# Fitting an antibody Fv around a lysine on an ArsR-type protein

The most distinctive residue of this site is a lysine on a β-strand, where loops from both antibody chains converge. It belongs to an HTH arsR-type domain-containing protein from Bacilli.

Target sequence: MKNEICEISCVHEDKVLLGKEKLQTEDISSLKSVFKILADENRLKIIYALSYEDELCVCDIAATIEATVATTSHHLLSLKKNGIVVSRKVGKLVYYSIKNDKFVQLLNSKLYLEDEVLV

Starting Fv: VH: EVQLVQSGAEVKKPGESLKISCKGSGYSSNKYAIGWVRQMPGKGLEWMGMIYSSESEIYYSEKFKVQVTISADKSISTAYLQWSSLKASDTAMYYCARTEINTGNAFFYWGQGTLVTVSS VL: DIVMTQTPLSLSVTPGQPASISCRSSQSLLMYDGINMLHWYLQKPGQSPQLLIYEGSDRASGVPDRFSGSGSGTDFTLKISRVEAEDVGVYYCMQSFYSPYTFGQGTKVEIK

Predicted starting complex, target first:
Amino acid sequence: MKNEICEISCVHEDKVLLGKEKLQTEDISSLKSVFKILADENRLKIIYALSYEDELCVCDIAATIEATVATTSHHLLSLKKNGIVVSRKVGKLVYYSIKNDKFVQLLNSKLYLEDEVLV
Amino acid sequence: EVQLVQSGAEVKKPGESLKISCKGSGYSSNKYAIGWVRQMPGKGLEWMGMIYSSESEIYYSEKFKVQVTISADKSISTAYLQWSSLKASDTAMYYCARTEINTGNAFFYWGQGTLVTVSS
Amino acid sequence: DIVMTQTPLSLSVTPGQPASISCRSSQSLLMYDGINMLHWYLQKPGQSPQLLIYEGSDRASGVPDRFSGSGSGTDFTLKISRVEAEDVGVYYCMQSFYSPYTFGQGTKVEIK
Repeated sequence: MKNEICEISCVHEDKVLLGKEKLQTEDISSLKSVFKILADENRLKIIYALSYEDELCVCDIAATIEATVATTSHHLLSLKKNGIVVSRKVGKLVYYSIKNDKFVQLLNSKLYLEDEVLV
Repeated sequence: EVQLVQSGAEVKKPGESLKISCKGSGYSSNKYAIGWVRQMPGKGLEWMGMIYSSESEIYYSEKFKVQVTISADKSISTAYLQWSSLKASDTAMYYCARTEINTGNAFFYWGQGTLVTVSS
Repeated sequence: DIVMTQTPLSLSVTPGQPASISCRSSQSLLMYDGINMLHWYLQKPGQSPQLLIYEGSDRASGVPDRFSGSGSGTDFTLKISRVEAEDVGVYYCMQSFYSPYTFGQGTKVEIK
């Protein structure tokens, strides 16, 4: 009968309904956007540099990651627009910091996974 | 929520001293600046200077640097604007305003203003 | 000091019609991080100023979307797509590029 239905009743409707309800309460599109932003070597370097200091000016970030101020600013603006970092101006300098400490904690927990997977 | 409450209106004579206050509440961050803005009767807005909370750095407009002193007491979240000797030309509305993170030092929050009248 | 020049200095607008205010700076307000240090305020009669637009084009929270900011460098524009009675007041641009921060002269907006 159904070309679009599983050949056997392998679908458990109660589990599927629960899963659908949980997915409706999750903002999967926003989560995807965060991971997409983080999938960049320079943006990851910036986040790690900021995880060691309360805040850093753009020039110090650029020196730390060994990139130009222009490249660094481009990545910082992208991180800011996506709510990952915040900025403030003190005199003529612009300082960046990570918006949420939970984000730093998440990155620190992922270091152990990287050691196991990539060696 | 951040609120800025300024001290009440003042009527003074030339030569008198004055210290007006700006008390903040509802802090979400300790990384901000409090600026002072003058508005003379019927005139536009003038930035007088500002003080950074964490660094205690103070920036003045050159026009006002000798005329006023900007200060703060972090223990009571209060910024001050102070004259040692008022002049009739100091008659104006004085606003305090606070920056917000991520706004390029835009003044996101404003006090209600303190009207200072200096007349003989 | 960076000079901020607003035009026009006065607007009389029919309700529901658009309005546009220009702000020009004597030098570029584009910071080395690529953000324009230009902000717009509205001072309604008898009130404190309130922030409308920051960093050239970002709306402050609670500001209706009929307000928009555009421009970069030295030339900036505030637009009101449909002017309402509550929009009456004096509009100021301000630069925060470097000290001293400076305001434009103000643009008074009235309803016809």

That lysine is K89. Target residues have no prefix, while H: and L: mark the binder's heavy and light chains, numbered sequentially rather than by an antibody scheme. All structures here are computational predictions, and each effect is calculated at the modelled interface rather than measured. Every step is compared with the template, meaning the best design up to that point.

## The rim near K89 and the charged patch around R88

Step 1 makes L:Y98W in CDR-L3, where the tyrosine only grazes K89 and K92. The mutation is predicted to impair binding. The variant cannot be placed reliably on the target, so poor accommodation of the larger ring is only a guess.

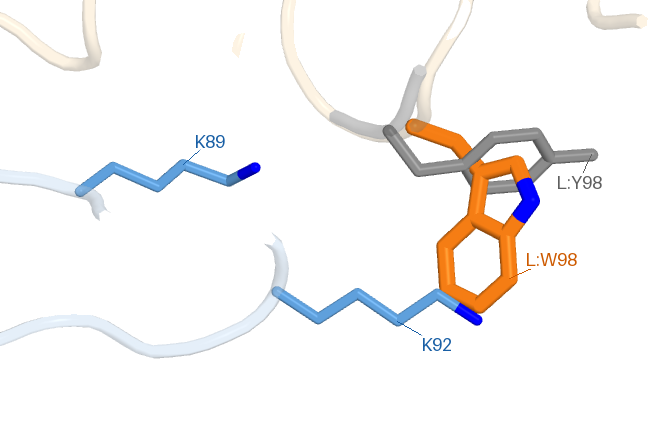
L:Y98W overlaid on the template's pose, with the old side chain gray, the new one orange and target residues K89 and K92 blue. The close-ups each come from a single predicted structure, whose polar contacts are dashed; the text counts only contacts that most of the models share.

Step 2 makes H:E55W in CDR-H2. This glutamate forms a salt bridge with R88 but also sits near the target's own E55. The change is expected to reduce affinity, and no dependable pose emerges. Pairing with R88 may be worth more than relieving the repulsion between the acids.

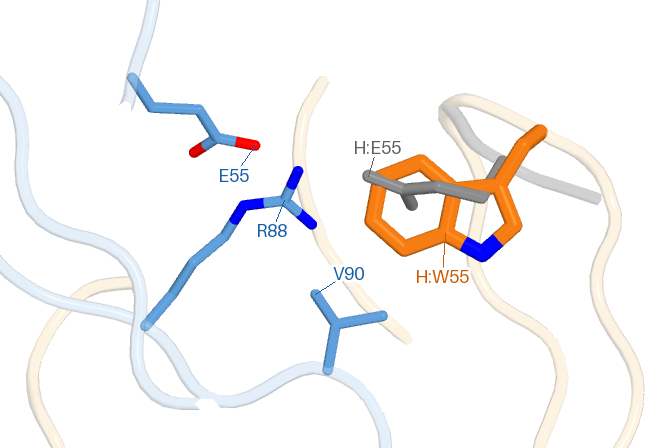
H:E55W overlaid on the template's pose beside target E55, R88 and V90.

Step 3 makes H:S54K next door, replacing a serine with no consistent target contact. This is predicted to improve binding greatly, and the variant becomes the template. The lysine forms salt bridges with both D54 and E55, which probably outweigh its proximity to the positive R88. Elsewhere, H:K31 gains a salt bridge to E55, and hydrogen bonds appear from H:N102 to K80 and from L:D33 to Y96.

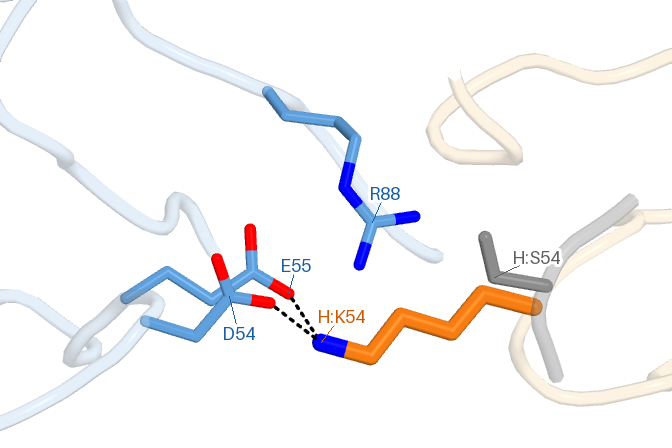
H:S54K with target D54, E55 and R88.

Step 4 combines H:E55G with L:G34A in CDR-L1. The glutamate pairs with R88 and rests against V90, while the glycine just brushes L77. Together they are predicted to destabilize the complex severely. H:G55 holds no lasting contact, H:I101 loses its packing against R88, and L:A34 merely skims S73 and L77. Losing the grip on R88 is a plausible cause, but the two mutations cannot be separated here.

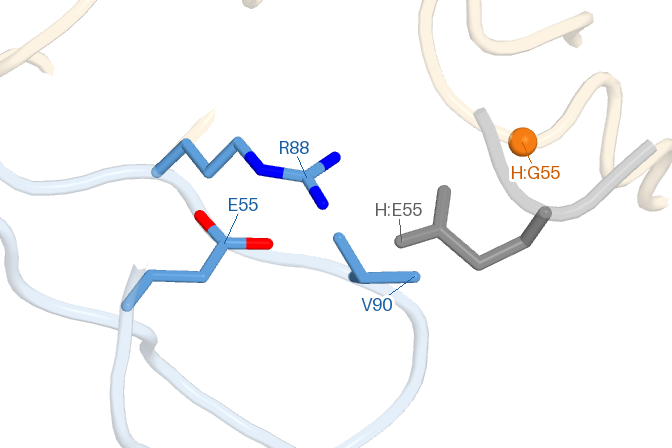
H:E55G with target E55, R88 and V90.

## CDR-L1, between helix and strands

Step 5 makes L:G34K alone, at the same glycine beside the helix residue L77. Affinity is expected to fall sharply. There is no trustworthy pose to inspect, but this spot may lack room for a side chain or need a backbone shape that favors glycine. Either could also apply to the alanine in step 4.

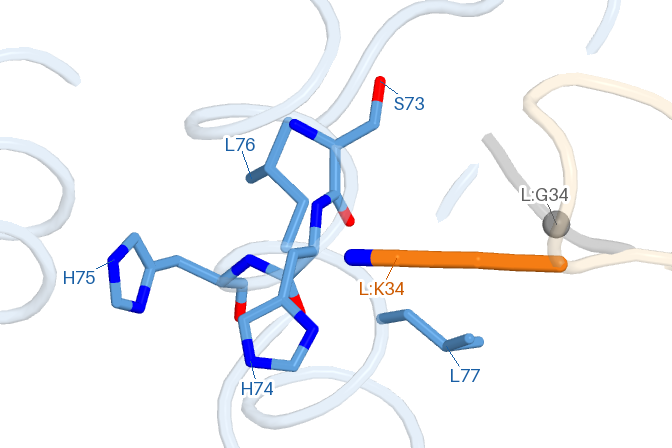
L:G34K overlaid on the template's pose beside target S73 through L77.

Step 6 pairs L:M31F with L:Y98E. The methionine lies against K89 and V94, and the tyrosine lightly touches K92. The pair is predicted to stabilize the complex, so both enter the template. L:F31 keeps the methionine's partners and adds K92, while L:E98 makes no regular contact. L:Y32 gains a hydrogen bond to the K92 backbone but loses one with S73, and L:D33 lets go of Y96. The phenyl ring plausibly suits the valine and the lysines' hydrocarbon stems, although neither mutation is tested alone.

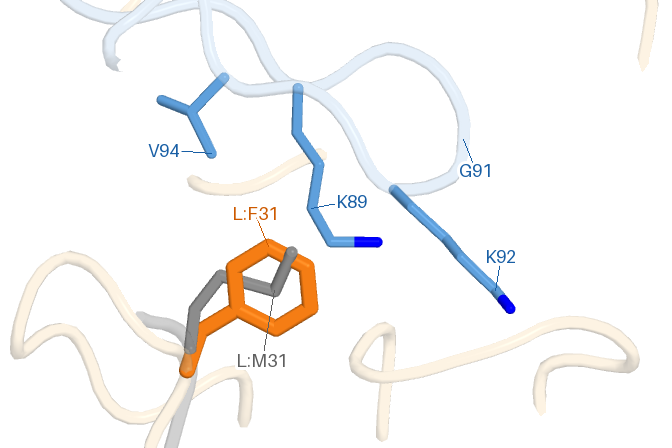
L:M31F with target K89, G91, K92 and V94.

Step 7 makes L:M37Y, replacing another methionine that leans on K89. It is expected to enhance affinity and is carried forward. The tyrosine also lies against K89, perhaps offering a more rigid surface. Across the interface, H:K31 gains contacts with D54 and E55, while a few other heavy-chain contacts disappear, so the contacts alone do not settle the reason.

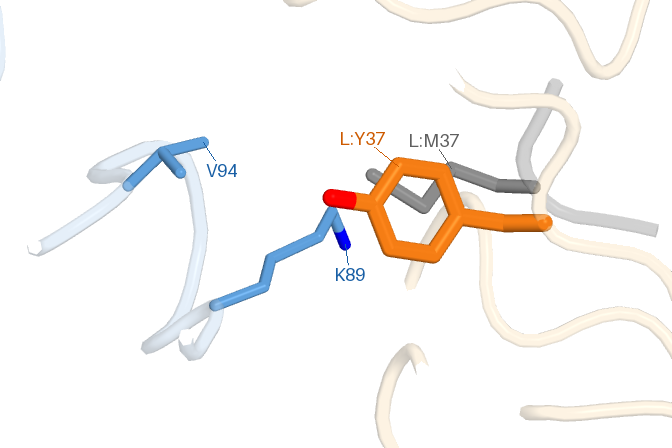
L:M37Y with target K89 and V94.

Step 8 makes L:D33W, at an aspartate resting on V94. This is predicted to impair binding severely. The model finds no convincing placement, and the indole may simply be too large for this part of the loop.

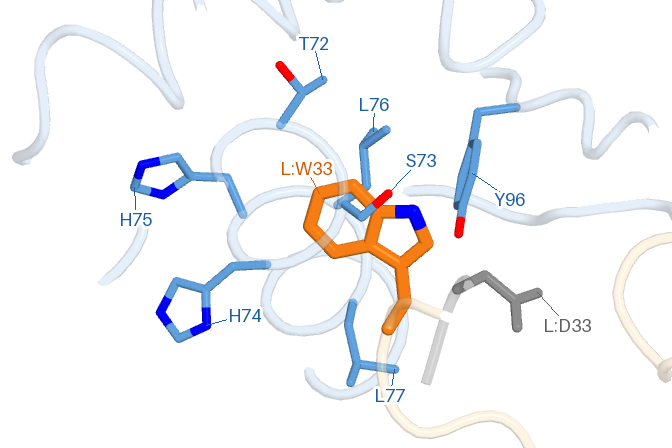
L:D33W overlaid on the template's pose near target T72 through L77 and Y96.

## The flanks of the site

Step 9 makes H:K31D in CDR-H1. The lysine forms a salt bridge with D54, hydrogen-bonds to its backbone, and touches E55 and R88. Reversing the charge is expected to reduce affinity. The aspartate pairs with R88, but gives up D54 and sits close to the negative E55. The acidic loop apparently needs a positive partner more than R88 needs another negative one.

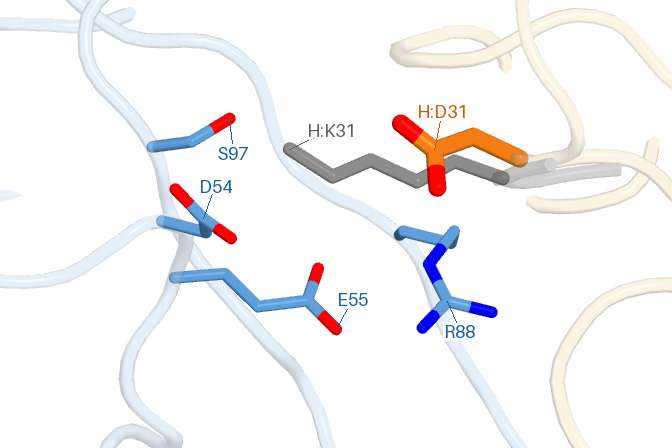
H:K31D with target D54, E55, R88 and S97.

Step 10 returns to the aspartate against V94 with L:D33P. The mutation is predicted to destabilize the complex. Proline contacts S73 and L77 instead, and L:F31 loses its packing with K89 and K92. The constrained backbone may shift the loop toward the helix at the expense of more useful contacts.

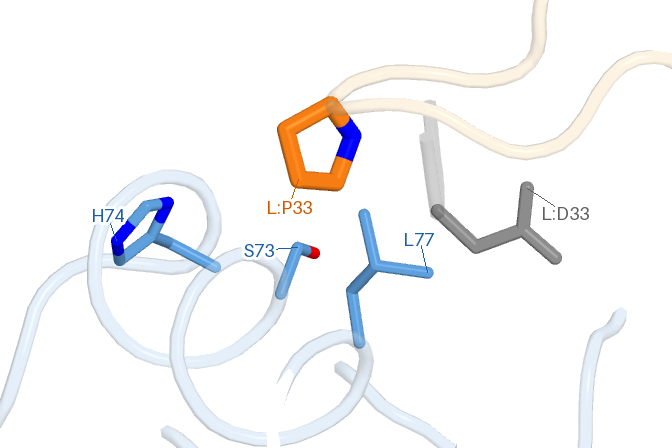
L:D33P near target S73, H74 and L77, with the template overlaid on the new pose.

Step 11 makes H:Y59E in CDR-H2, where the ring lies against G91. Predicted binding is essentially unchanged, and the template stays. The glutamate hardly reaches G91, while H:Y52 moves its hydrogen bond from the backbone of K89 to that of G91. The ring's contact seems to contribute little.

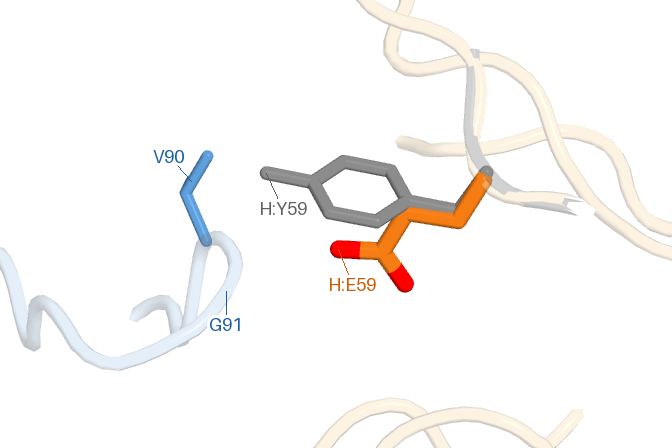
H:Y59E with target V90 and G91.

## Hydrogen bonds along the strands

Step 12 makes H:N102A in CDR-H3. The asparagine touches V86, hydrogen-bonds to K80, and bonds to the S87 backbone through both its main chain and its side chain. Trimming it is predicted to impair binding. Alanine retains the V86 contact and the main-chain bond, which points to the amide's lost hydrogen bonds as the likely cost.

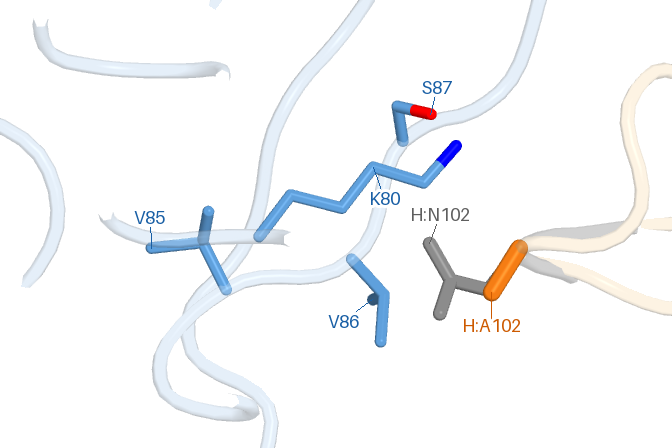
H:N102A with target K80, V85, V86 and S87.

Step 13 makes L:Y32F. The tyrosine nestles against V58 and V94 and hydrogen-bonds to the backbones of K92 and V94. Affinity is expected to stay about the same, so the template keeps tyrosine. Phenylalanine loses those bonds but retains both valines and adds V69, suggesting that hydrophobic packing can make up the difference.

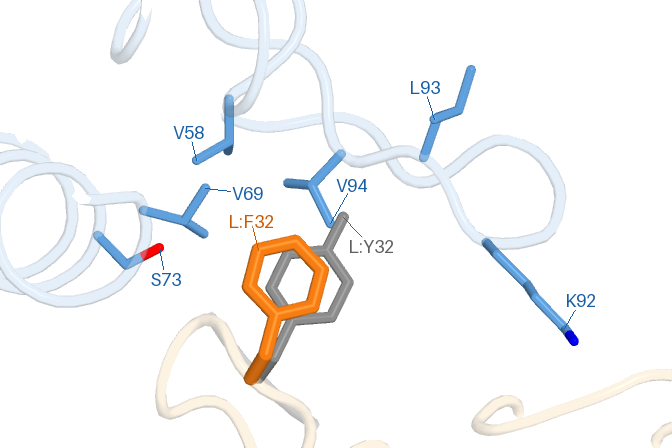
L:Y32F with target V58, V69, K92 and V94 among its neighbors.

Step 14 combines H:Y52F with L:I35T. The tyrosine touches V90 and bonds to the K89 backbone, while the isoleucine sits against L77 and K80. The predicted stability of the complex barely moves, and neither mutation is kept. H:F52 holds V90 without the hydrogen bond, and L:T35 only grazes the helix. Both the hydroxyl and the isoleucine's packing look dispensable, though opposing effects could be cancelling.

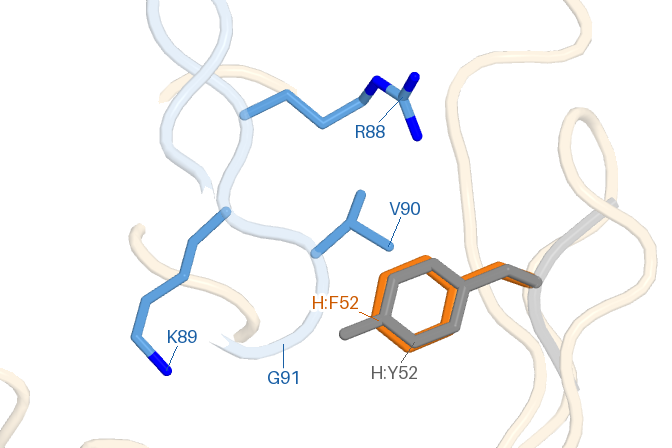
H:Y52F with target R88, K89, V90 and G91.

Step 15 combines H:N102G with L:D33N, changing the asparagine that engages K80, V86 and S87 and the aspartate beside V94. The pair is expected to reduce affinity greatly, and no reliable pose is found. Glycine removes the amide implicated in step 12 and may also loosen CDR-H3, but the light-chain mutation could share the blame.

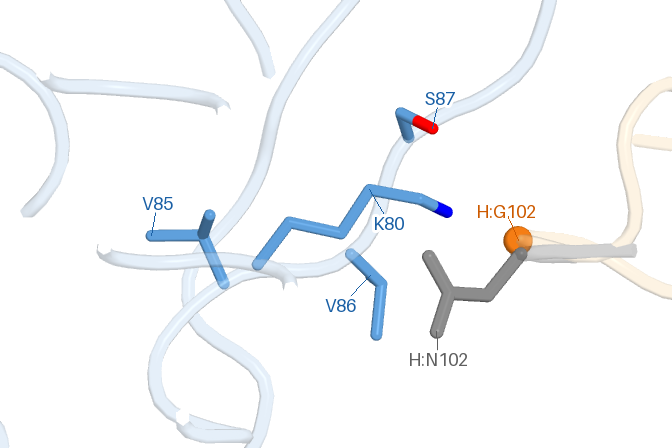
H:N102G overlaid on the template's pose beside target K80, V85, V86 and S87.

## The whole interface

The best design is the template from step 7, carrying H:S54K, L:M31F, L:M37Y and L:Y98E. It is predicted to bind far better than the starting Fv, and its interface is modelled with confidence.

Its sequence: VH: EVQLVQSGAEVKKPGESLKISCKGSGYSSNKYAIGWVRQMPGKGLEWMGMIYSKESEIYYSEKFKVQVTISADKSISTAYLQWSSLKASDTAMYYCARTEINTGNAFFYWGQGTLVTVSS VL: DIVMTQTPLSLSVTPGQPASISCRSSQSLLFYDGINYLHWYLQKPGQSPQLLIYEGSDRASGVPDRFSGSGSGTDFTLKISRVEAEDVGVYYCMQSFESPYTFGQGTKVEIK

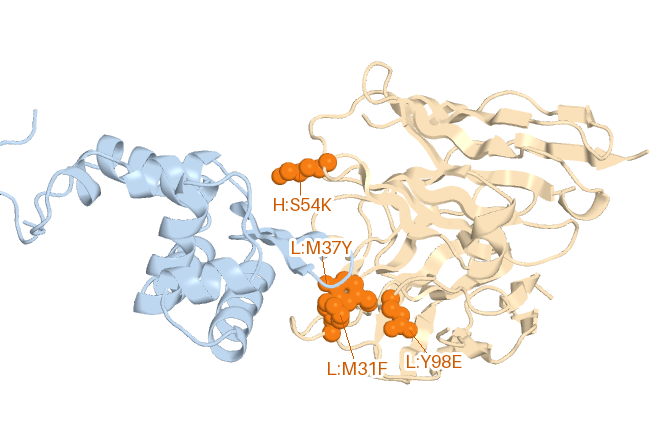
The whole complex, with the target pale blue, the binder pale orange and side chains that differ from the start as orange spheres.

The predictions favor matching the charged patch residue by residue. Lysines at H:54 and H:31 face the acidic D54 and E55 loop, with H:S54K giving the largest predicted gain, while a glutamate at H:55 pairs with R88.

Around K89, they favor aromatic side chains: tyrosine at L:37 and probably phenylalanine at L:31, which is tested only alongside L:Y98E. Either tyrosine or phenylalanine serves at L:32, against V58 and V94. At the strand edge, the preferred residue is asparagine at H:102, whose amide reaches K80 and the S87 backbone.

H:59 appears tolerant, as do H:52 and L:35 when changed together. The predictions argue against tryptophan at H:55, L:33 or L:98, proline at L:33, an acid at H:31, and stripping the side chain from H:102 or probably H:55. They also favor leaving L:34 as glycine, where CDR-L1 passes the target's helix.